A binder for this site on the ribonuclease VapC, from a Solirubrobacterales bacterium, faces mixed chemistry. Hydrophobic side chains, which favor burial, lie among acidic groups and polar loop backbone, which need new partners if they lose their water. The binder here is a nanobody of 117 residues.

Target sequence: MIVVDSSVWIDFLRQAGTPQESELVELAGSDHDVALTGSILTEVLRGCDSDSEAEQIGQHLLNFTVLEPESELEYLRAAQVFREARSRGVTVHGLGDLLVASACLSKDAWLLHNDRDFDNLAAVSDLKIWKPTA

Starting nanobody: EVQLVESGGGLVQPGGSLRLSCAASGGTISNSFIGWFRQAPGKEREFVAAIYVPTGKTAYADSVKGRFTISADNSKNTAYLQMNSLKPEDTAVYYCAKKRRKNGKDWGQGTLVTVSS

Co-folded model of the target and the binder:
Amino acid sequence: MIVVDSSVWIDFLRQAGTPQESELVELAGSDHDVALTGSILTEVLRGCDSDSEAEQIGQHLLNFTVLEPESELEYLRAAQVFREARSRGVTVHGLGDLLVASACLSKDAWLLHNDRDFDNLAAVSDLKIWKPTA
Amino acid sequence: EVQLVESGGGLVQPGGSLRLSCAASGGTISNSFIGWFRQAPGKEREFVAAIYVPTGKTAYADSVKGRFTISADNSKNTAYLQMNSLKPEDTAVYYCAKKRRKNGKDWGQGTLVTVSS
Repeated sequence: MIVVDSSVWIDFLRQAGTPQESELVELAGSDHDVALTGSILTEVLRGCDSDSEAEQIGQHLLNFTVLEPESELEYLRAAQVFREARSRGVTVHGLGDLLVASACLSKDAWLLHNDRDFDNLAAVSDLKIWKPTA
Repeated sequence: EVQLVESGGGLVQPGGSLRLSCAASGGTISNSFIGWFRQAPGKEREFVAAIYVPTGKTAYADSVKGRFTISADNSKNTAYLQMNSLKPEDTAVYYCAKKRRKNGKDWGQGTLVTVSS
């Protein structure tokens, strides 16, 4: 399972030209289980300029696995991940990033991202980062 | 559920070219990812190429990069795979697939490509 963070989805929709965008197209077209969380879905769609755009983009995102929280334990893990990282000198700046990391750890999933907070977090946790082949 | 029909396969000499078509019915390709896959006898099915139809963004397997080109024509509800500089290793049944909800795929029946002297 590869979870694709909102940083990659947003860049892909903007056609920013990042290596992560090309990797997303390959993964989406392949047999890999590509996933996103409810927080990723919300973060992408809140950036839309209209209800029509949000509906269209939402239909595209619903072609993938949308992960539901395992239980309230997933939120407790997110808080623990923050405290453990902080004790090792890493501060994660966004609540969304913590929730994404917790979901990936819960599912033993890989994360495709374009946000250095995840690289910093992976250096001090079991978070697995999917690297573009380009 | 979308029905996909591949065509354009056949016998070709090494260095030759073929164009595969993937015609869709019962739904549109215009808002989706379309992929091409291939399966050689006794091997697992492997990824060849993909396109995100709304933007035209593409990806290719390393083994076909620079030789194959994926495209889509929304007016014909059809995706294409242009295969140039064909090699014997490209011999396989070629399948197209459309991404659908929850990582589902609608698959075509396949078209045989044979690259042989």

Nothing here is measured: the structures are computed, and the effects on binding are, presumably, sensible estimates. Numbering runs sequentially along each chain, not by an antibody scheme, and residues belong to the nanobody unless marked as the target's.

At the start, CDR1 and CDR2 cover target Phe12, Val25 and His60, two framework phenylalanines rest against target Gly29 and Ser30, and CDR3 reaches the loops bearing target Asp33 and Asn63.

Trial 1 makes the CDR2 edit p.Lys57Gln. The lysine lies against target Phe12, Glu21, Ser22 and Val25. Predicted binding is stronger, and this becomes the best design so far. Gln57 contacts target Phe12 and Gln15 and hydrogen-bonds to the backbone of that phenylalanine. A shorter, neutral amide probably suits this backbone group better.

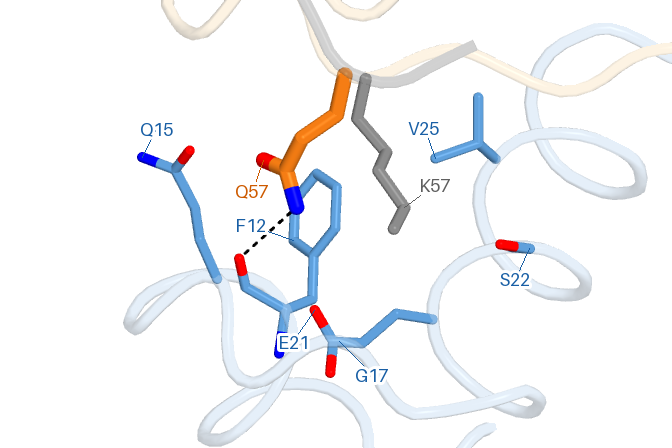
The p.Lys57Gln edit, with the old side chain gray, the new one orange, and target residues including Phe12, Gln15 and Glu21 blue. The close-ups each come from a single predicted structure, whose polar contacts are dashed; only those that persist from model to model count as bonds in the text.

Trial 2 combines p.Phe33Met, p.Ile51Ala and p.Lys102Ile. In CDR1, Phe33 sits on a hydrophobic patch formed by target Phe12, Val25, Ala28 and Phe64. Ile51 in CDR2 grazes target Val25, while Lys102 in CDR3 shares a backbone hydrogen bond with target Asn63. A large predicted loss follows, and the edits are dropped. Met33 no longer meets target Phe12, Ala51 and Ile102 make no lasting contact, and other CDR3 bonds shift or vanish. Poorer coverage of the patch and a disturbed loop may both contribute.

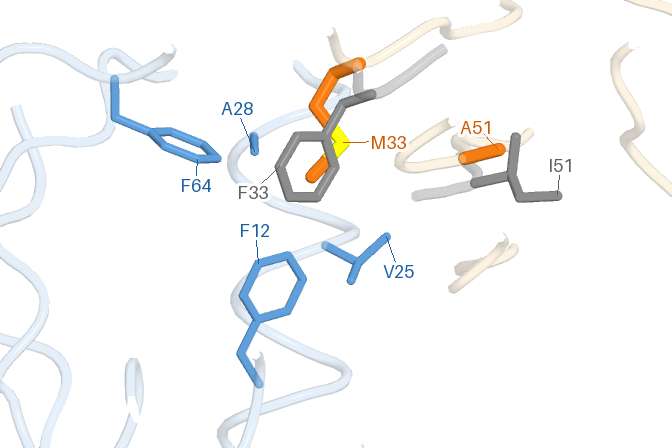
The p.Phe33Met and p.Ile51Ala edits beside target Phe12, Val25, Ala28 and Phe64.

Trial 3 introduces p.Phe33Leu, p.Tyr52Glu and p.Arg100Gly. Phe33 covers the patch, Tyr52 in CDR2 touches target Phe12 and hydrogen-bonds to target His60, and Arg100 in CDR3 brushes target Asn63. Predicted binding is much weaker, so the variant is discarded. It has no reliable modelled placement, leaving only an inference: removing two aromatic rings and adding a charge near hydrophobic surface is likely costly.

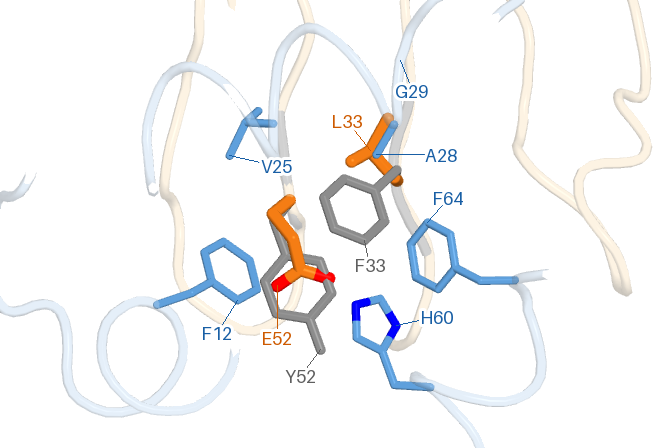
The p.Phe33Leu and p.Tyr52Glu edits near target Phe12, Val25, His60 and Phe64.

Trial 4 pairs p.Phe33Trp, on the same patch, with p.Asn103His in CDR3. Asn103 hydrogen-bonds to target Asp33 and Thr65 and to the backbone of target Val34 and Asn63. The pair brings a large predicted loss and is set aside. Trp33 retains the patch contacts, and His103 still bonds to target Asp33 and Thr65, but its backbone bonds are gone. Phe47 and Lys99 also lose contacts, suggesting that one or both larger rings unsettle the fit.

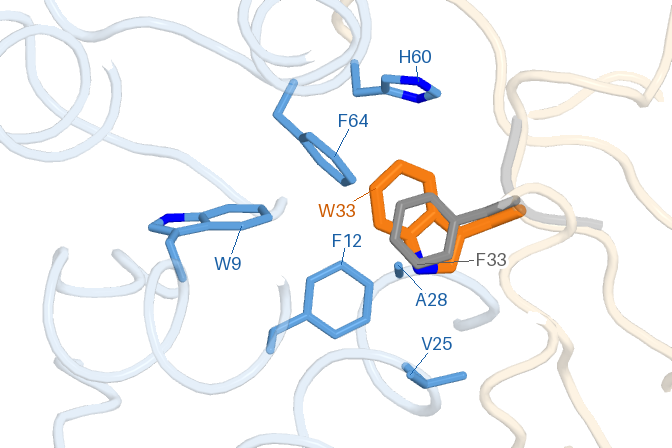
The p.Phe33Trp edit among target Trp9, Phe12, Val25, Ala28 and Phe64.

Trial 5 applies p.Gln57Lys and p.Lys102Gly, at residues bonded to the backbone of target Phe12 and Asn63, respectively. Predicted binding is weaker, and neither edit stays. Gly102 preserves its main-chain bond, whereas Lys57 trades its backbone partner for a salt bridge with target Glu21. This agrees with the preference for glutamine in trial 1, although glycine's flexibility could also carry a cost.

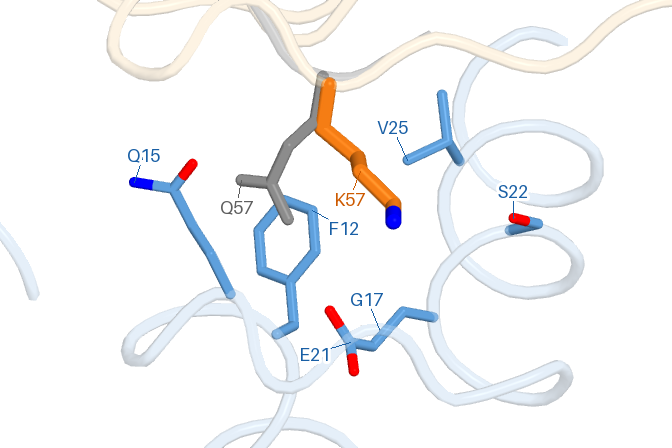
The p.Gln57Lys edit beside target Phe12, Gln15, Glu21 and Val25.

Trial 6 makes p.Asn31Trp alone. This CDR1 asparagine rests on target His60 and bonds to it through its own backbone. Predicted binding is about the same, so the best design so far stands. Trp31 lies against target Gln56 and His60, but the hydrogen bond disappears, as does a salt bridge from framework Arg45 to target Asp31. The added packing may simply offset these losses.

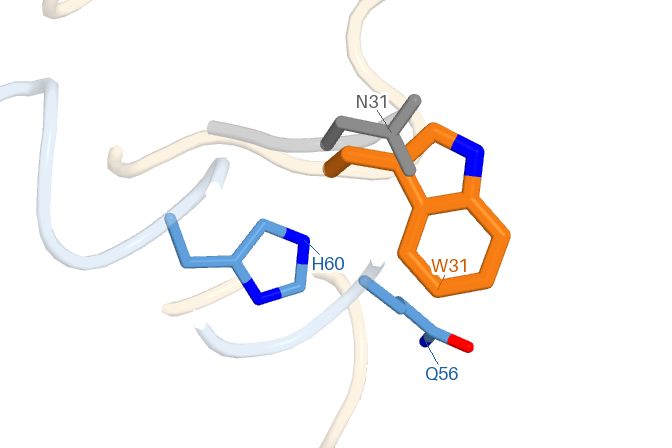
The p.Asn31Trp edit with target Gln56 and His60.

Trial 7 makes p.Pro54Asp in CDR2, where proline only skims target His60. Predicted binding is essentially unchanged, and the edit is not kept. Asp54 finds no consistent partner, and Asn103 slips off target Phe64. Position 54 probably contributes little to the interface.

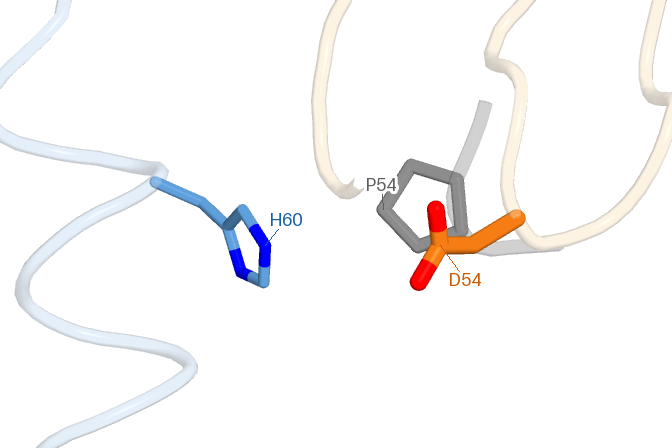
The p.Pro54Asp edit near target His60.

Trial 8 combines p.Asn31Leu, p.Ile51Pro and p.Lys99Arg. Asn31 meets target His60, and Ile51 grazes target Val25. Lys99 in CDR3 lies along target Ala28, Asn63 and Phe64 and bonds to the alanine's backbone. The predicted loss is large, and all three are rejected. No dependable binding geometry emerges to explain it. Proline could distort the strand leading into CDR2, or arginine's broad tip could fit poorly.

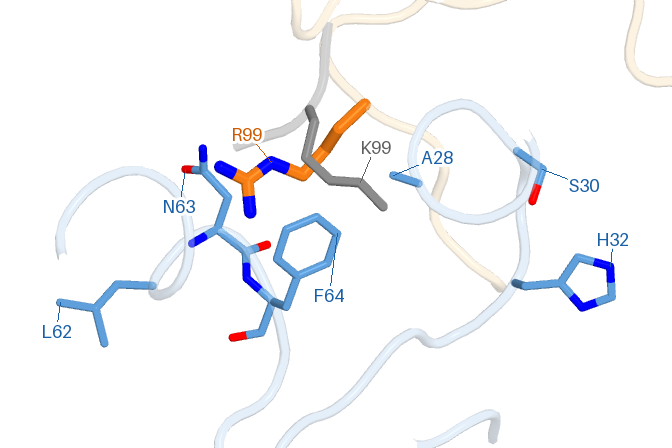
The p.Lys99Arg edit, overlaid on the earlier design's pose, near target Ala28, Asn63 and Phe64.

Trial 9 introduces p.Ala50Phe, p.Arg101Met and p.Asn103Ser. Ala50 in CDR2 lightly touches target Val25 and Gly29. In CDR3, Arg101 rests on target Leu62 and Asn103 bridges the target's loops. Predicted binding becomes far weaker, and the edits are abandoned. The complex is too uncertain to interpret, but phenylalanine may crowd the target helix, and serine may be too short to replace asparagine.

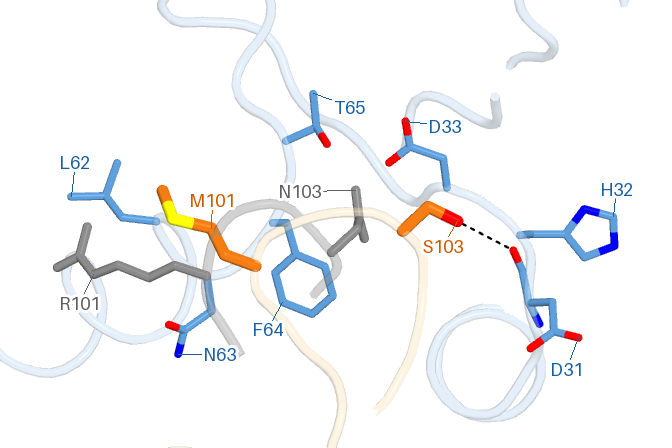
The p.Asn103Ser and p.Arg101Met edits near target Asp33, Leu62, Asn63 and Thr65.

Trial 10 alters CDR3 with p.Lys99Leu, p.Arg100Gln and p.Asn103Val. Lys99 and Asn103 both bond to target backbone, while Arg100 scarcely reaches target Asn63. The variant is dropped after a large predicted loss. Its contacts cannot be assigned with confidence, though neither leucine nor valine can supply the side-chain hydrogen bonds of the residue it replaces.

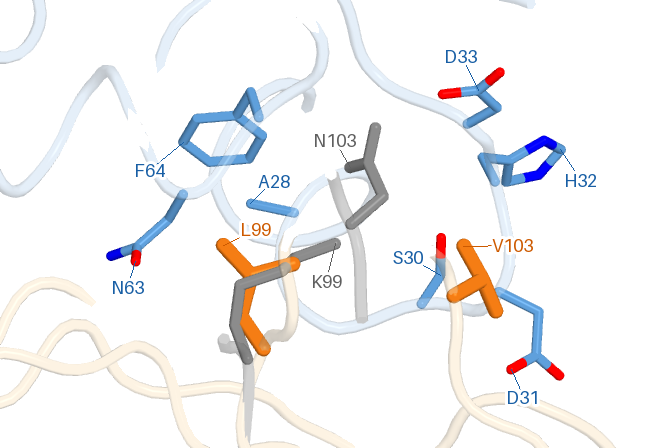
The p.Asn103Val and p.Lys99Leu edits, overlaid on the earlier design's pose, near target Ala28, Asp33 and Phe64.

Trial 11 pairs p.Asn103Trp with p.Lys105Tyr. Asn103 holds its network around target Asp33, and Lys105, also in CDR3, bonds to the backbone of target Ser30. Predicted binding is much weaker, so neither is retained. Tyr105 spreads over target Ala28 through Asp31 and bonds to backbone there, but Trp103 merely leans on target Asp33, and Phe47, Lys99 and Arg101 lose contacts. Losing the asparagine's network plausibly outweighs whatever tyrosine adds.

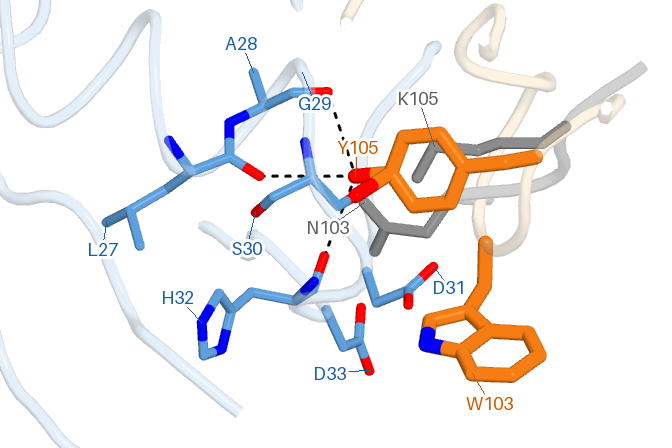
The p.Lys105Tyr and p.Asn103Trp edits along target Leu27 through Asp33.

Trial 12 applies p.Asn31Ser, p.Ala50Val and p.Ala59Trp. Asn31 contacts target His60, Ala50 brushes target Val25 and Gly29, and Ala59 in CDR2 sits against target Val25 and Glu26. The result is a large predicted loss, and the edits are discarded. The nanobody cannot be placed reliably, perhaps because the alanines allow a close approach to the helix that bulkier residues prevent.

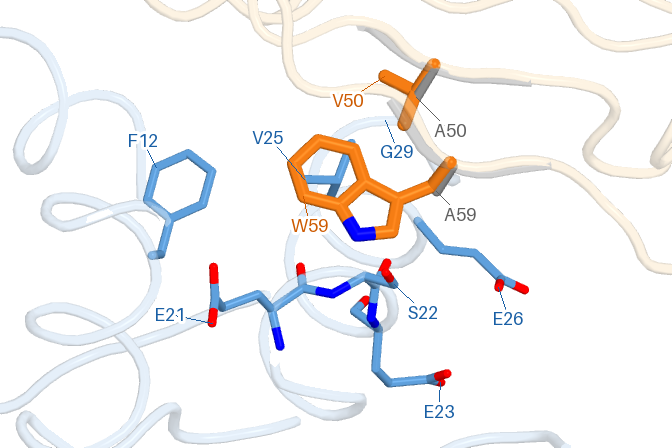
The p.Ala59Trp and p.Ala50Val edits, overlaid on the earlier design's pose, near target Val25, Glu26 and Gly29.

Trial 13 combines p.Asn31Trp and p.Lys105Leu, replacing residues that hydrogen-bond to target His60 and Ser30, respectively. There is a predicted gain, and both join Gln57 in the best design so far. Trp31 again meets target Gln56 and His60, and Leu105 settles against target Ser30 and Asp31. Lys99 gains a bond to the backbone of target Ser30, while Arg45 and Phe47 lose contacts. Since tryptophan alone was neutral, the benefit probably comes from leucine, by itself or together with Trp31.

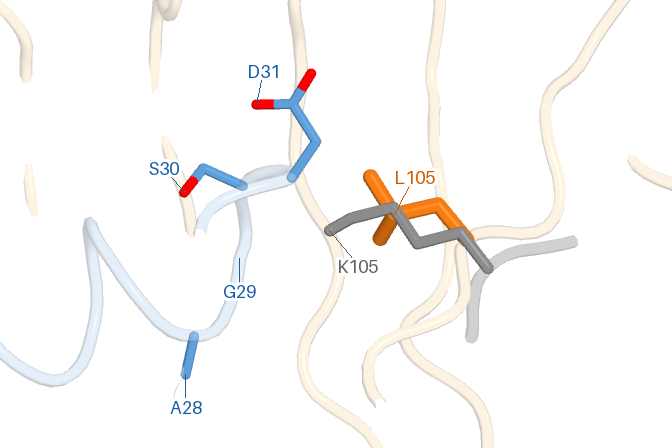
The p.Lys105Leu edit beside target Ala28, Gly29, Ser30 and Asp31.

Trial 14 introduces p.Tyr52Phe, p.Thr58Asn and p.Arg101Ser. Tyr52 touches target Phe12 and bonds to target His60. Thr58 in CDR2 grazes target Ser22 and Val25, and Arg101 now only skims target Leu62 and Asn63. Predicted binding is stronger, and all three are carried forward. Phe52 keeps its contact with target Phe12 but gives up target His60, while Asn58 and Ser101 remain marginal. These contacts do not explain the gain, and no single edit can be credited.

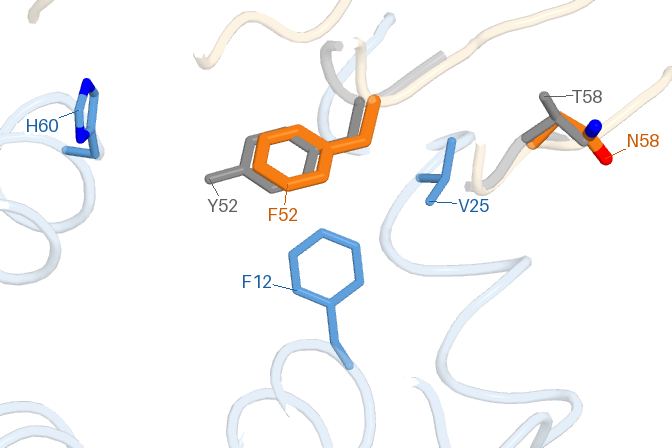
The p.Tyr52Phe and p.Thr58Asn edits with target Phe12, Val25 and His60.

Trial 15 makes p.Phe33Gly, p.Thr55Val and p.Ser101Ile. Phe33 covers the hydrophobic patch, Thr55 in CDR2 rests on target Gln15, and Ser101 brushes target Asn63. A large predicted loss leaves the best design so far in place. The modelled arrangement is unreliable, but glycine would be expected to leave the patch uncovered.

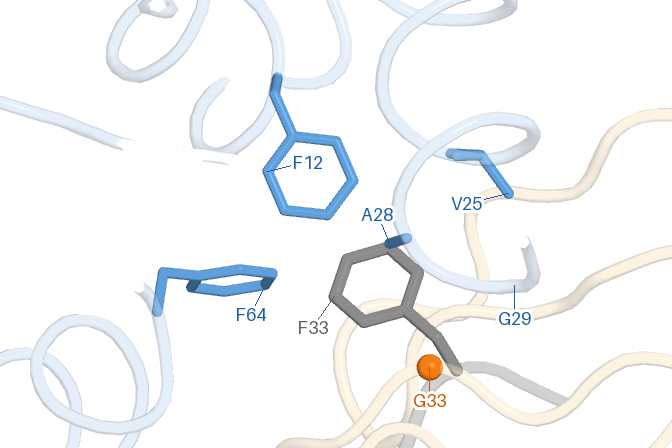
The p.Phe33Gly edit facing target Phe12, Val25, Ala28 and Phe64.

The overall best is the design from trial 14, carrying p.Asn31Trp, p.Tyr52Phe, p.Lys57Gln, p.Thr58Asn, p.Arg101Ser and p.Lys105Leu. Its predicted binding is far stronger than that of the starting nanobody, and its interface is modelled with confidence.

Final nanobody: EVQLVESGGGLVQPGGSLRLSCAASGGTISWSFIGWFRQAPGKEREFVAAIFVPTGQNAYADSVKGRFTISADNSKNTAYLQMNSLKPEDTAVYYCAKKRSKNGLDWGQGTLVTVSS

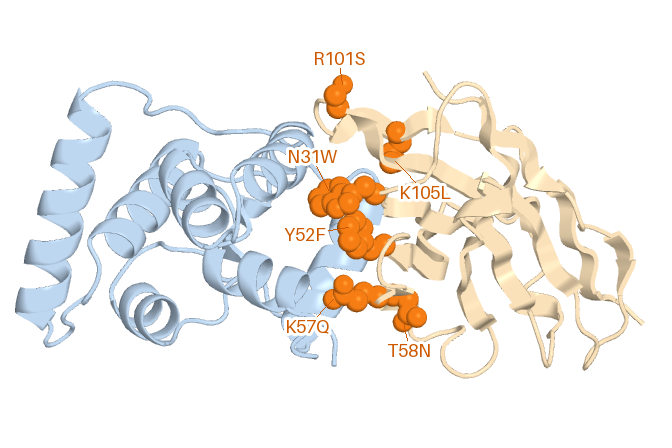
The final complex, with the target pale blue, the nanobody pale orange, and side chains that differ from the start as orange spheres.

For this target, the predictions favor an aromatic center flanked by hydrogen bonds to target backbone. Phe33 covers the hydrophobic patch, and Phe52 adds a ring against target Phe12. On one side, the neutral amide of Gln57 bonds to target Glu21 and the backbone of target Phe12. On the other, Lys99 bonds to the backbone of target Ser30 and His32, the main chain at 102 and 103 pairs with target Asn63, and the compact amide of Asn103 links the target's loops. Leucine suits position 105, and position 31 accepts tryptophan.

The predictions argue against replacing Phe33, Lys99 or Asn103, or enlarging Ala50 or Ala59. Every variant that does so shows a large predicted loss, although each carries several edits, so the cost of any one remains an inference.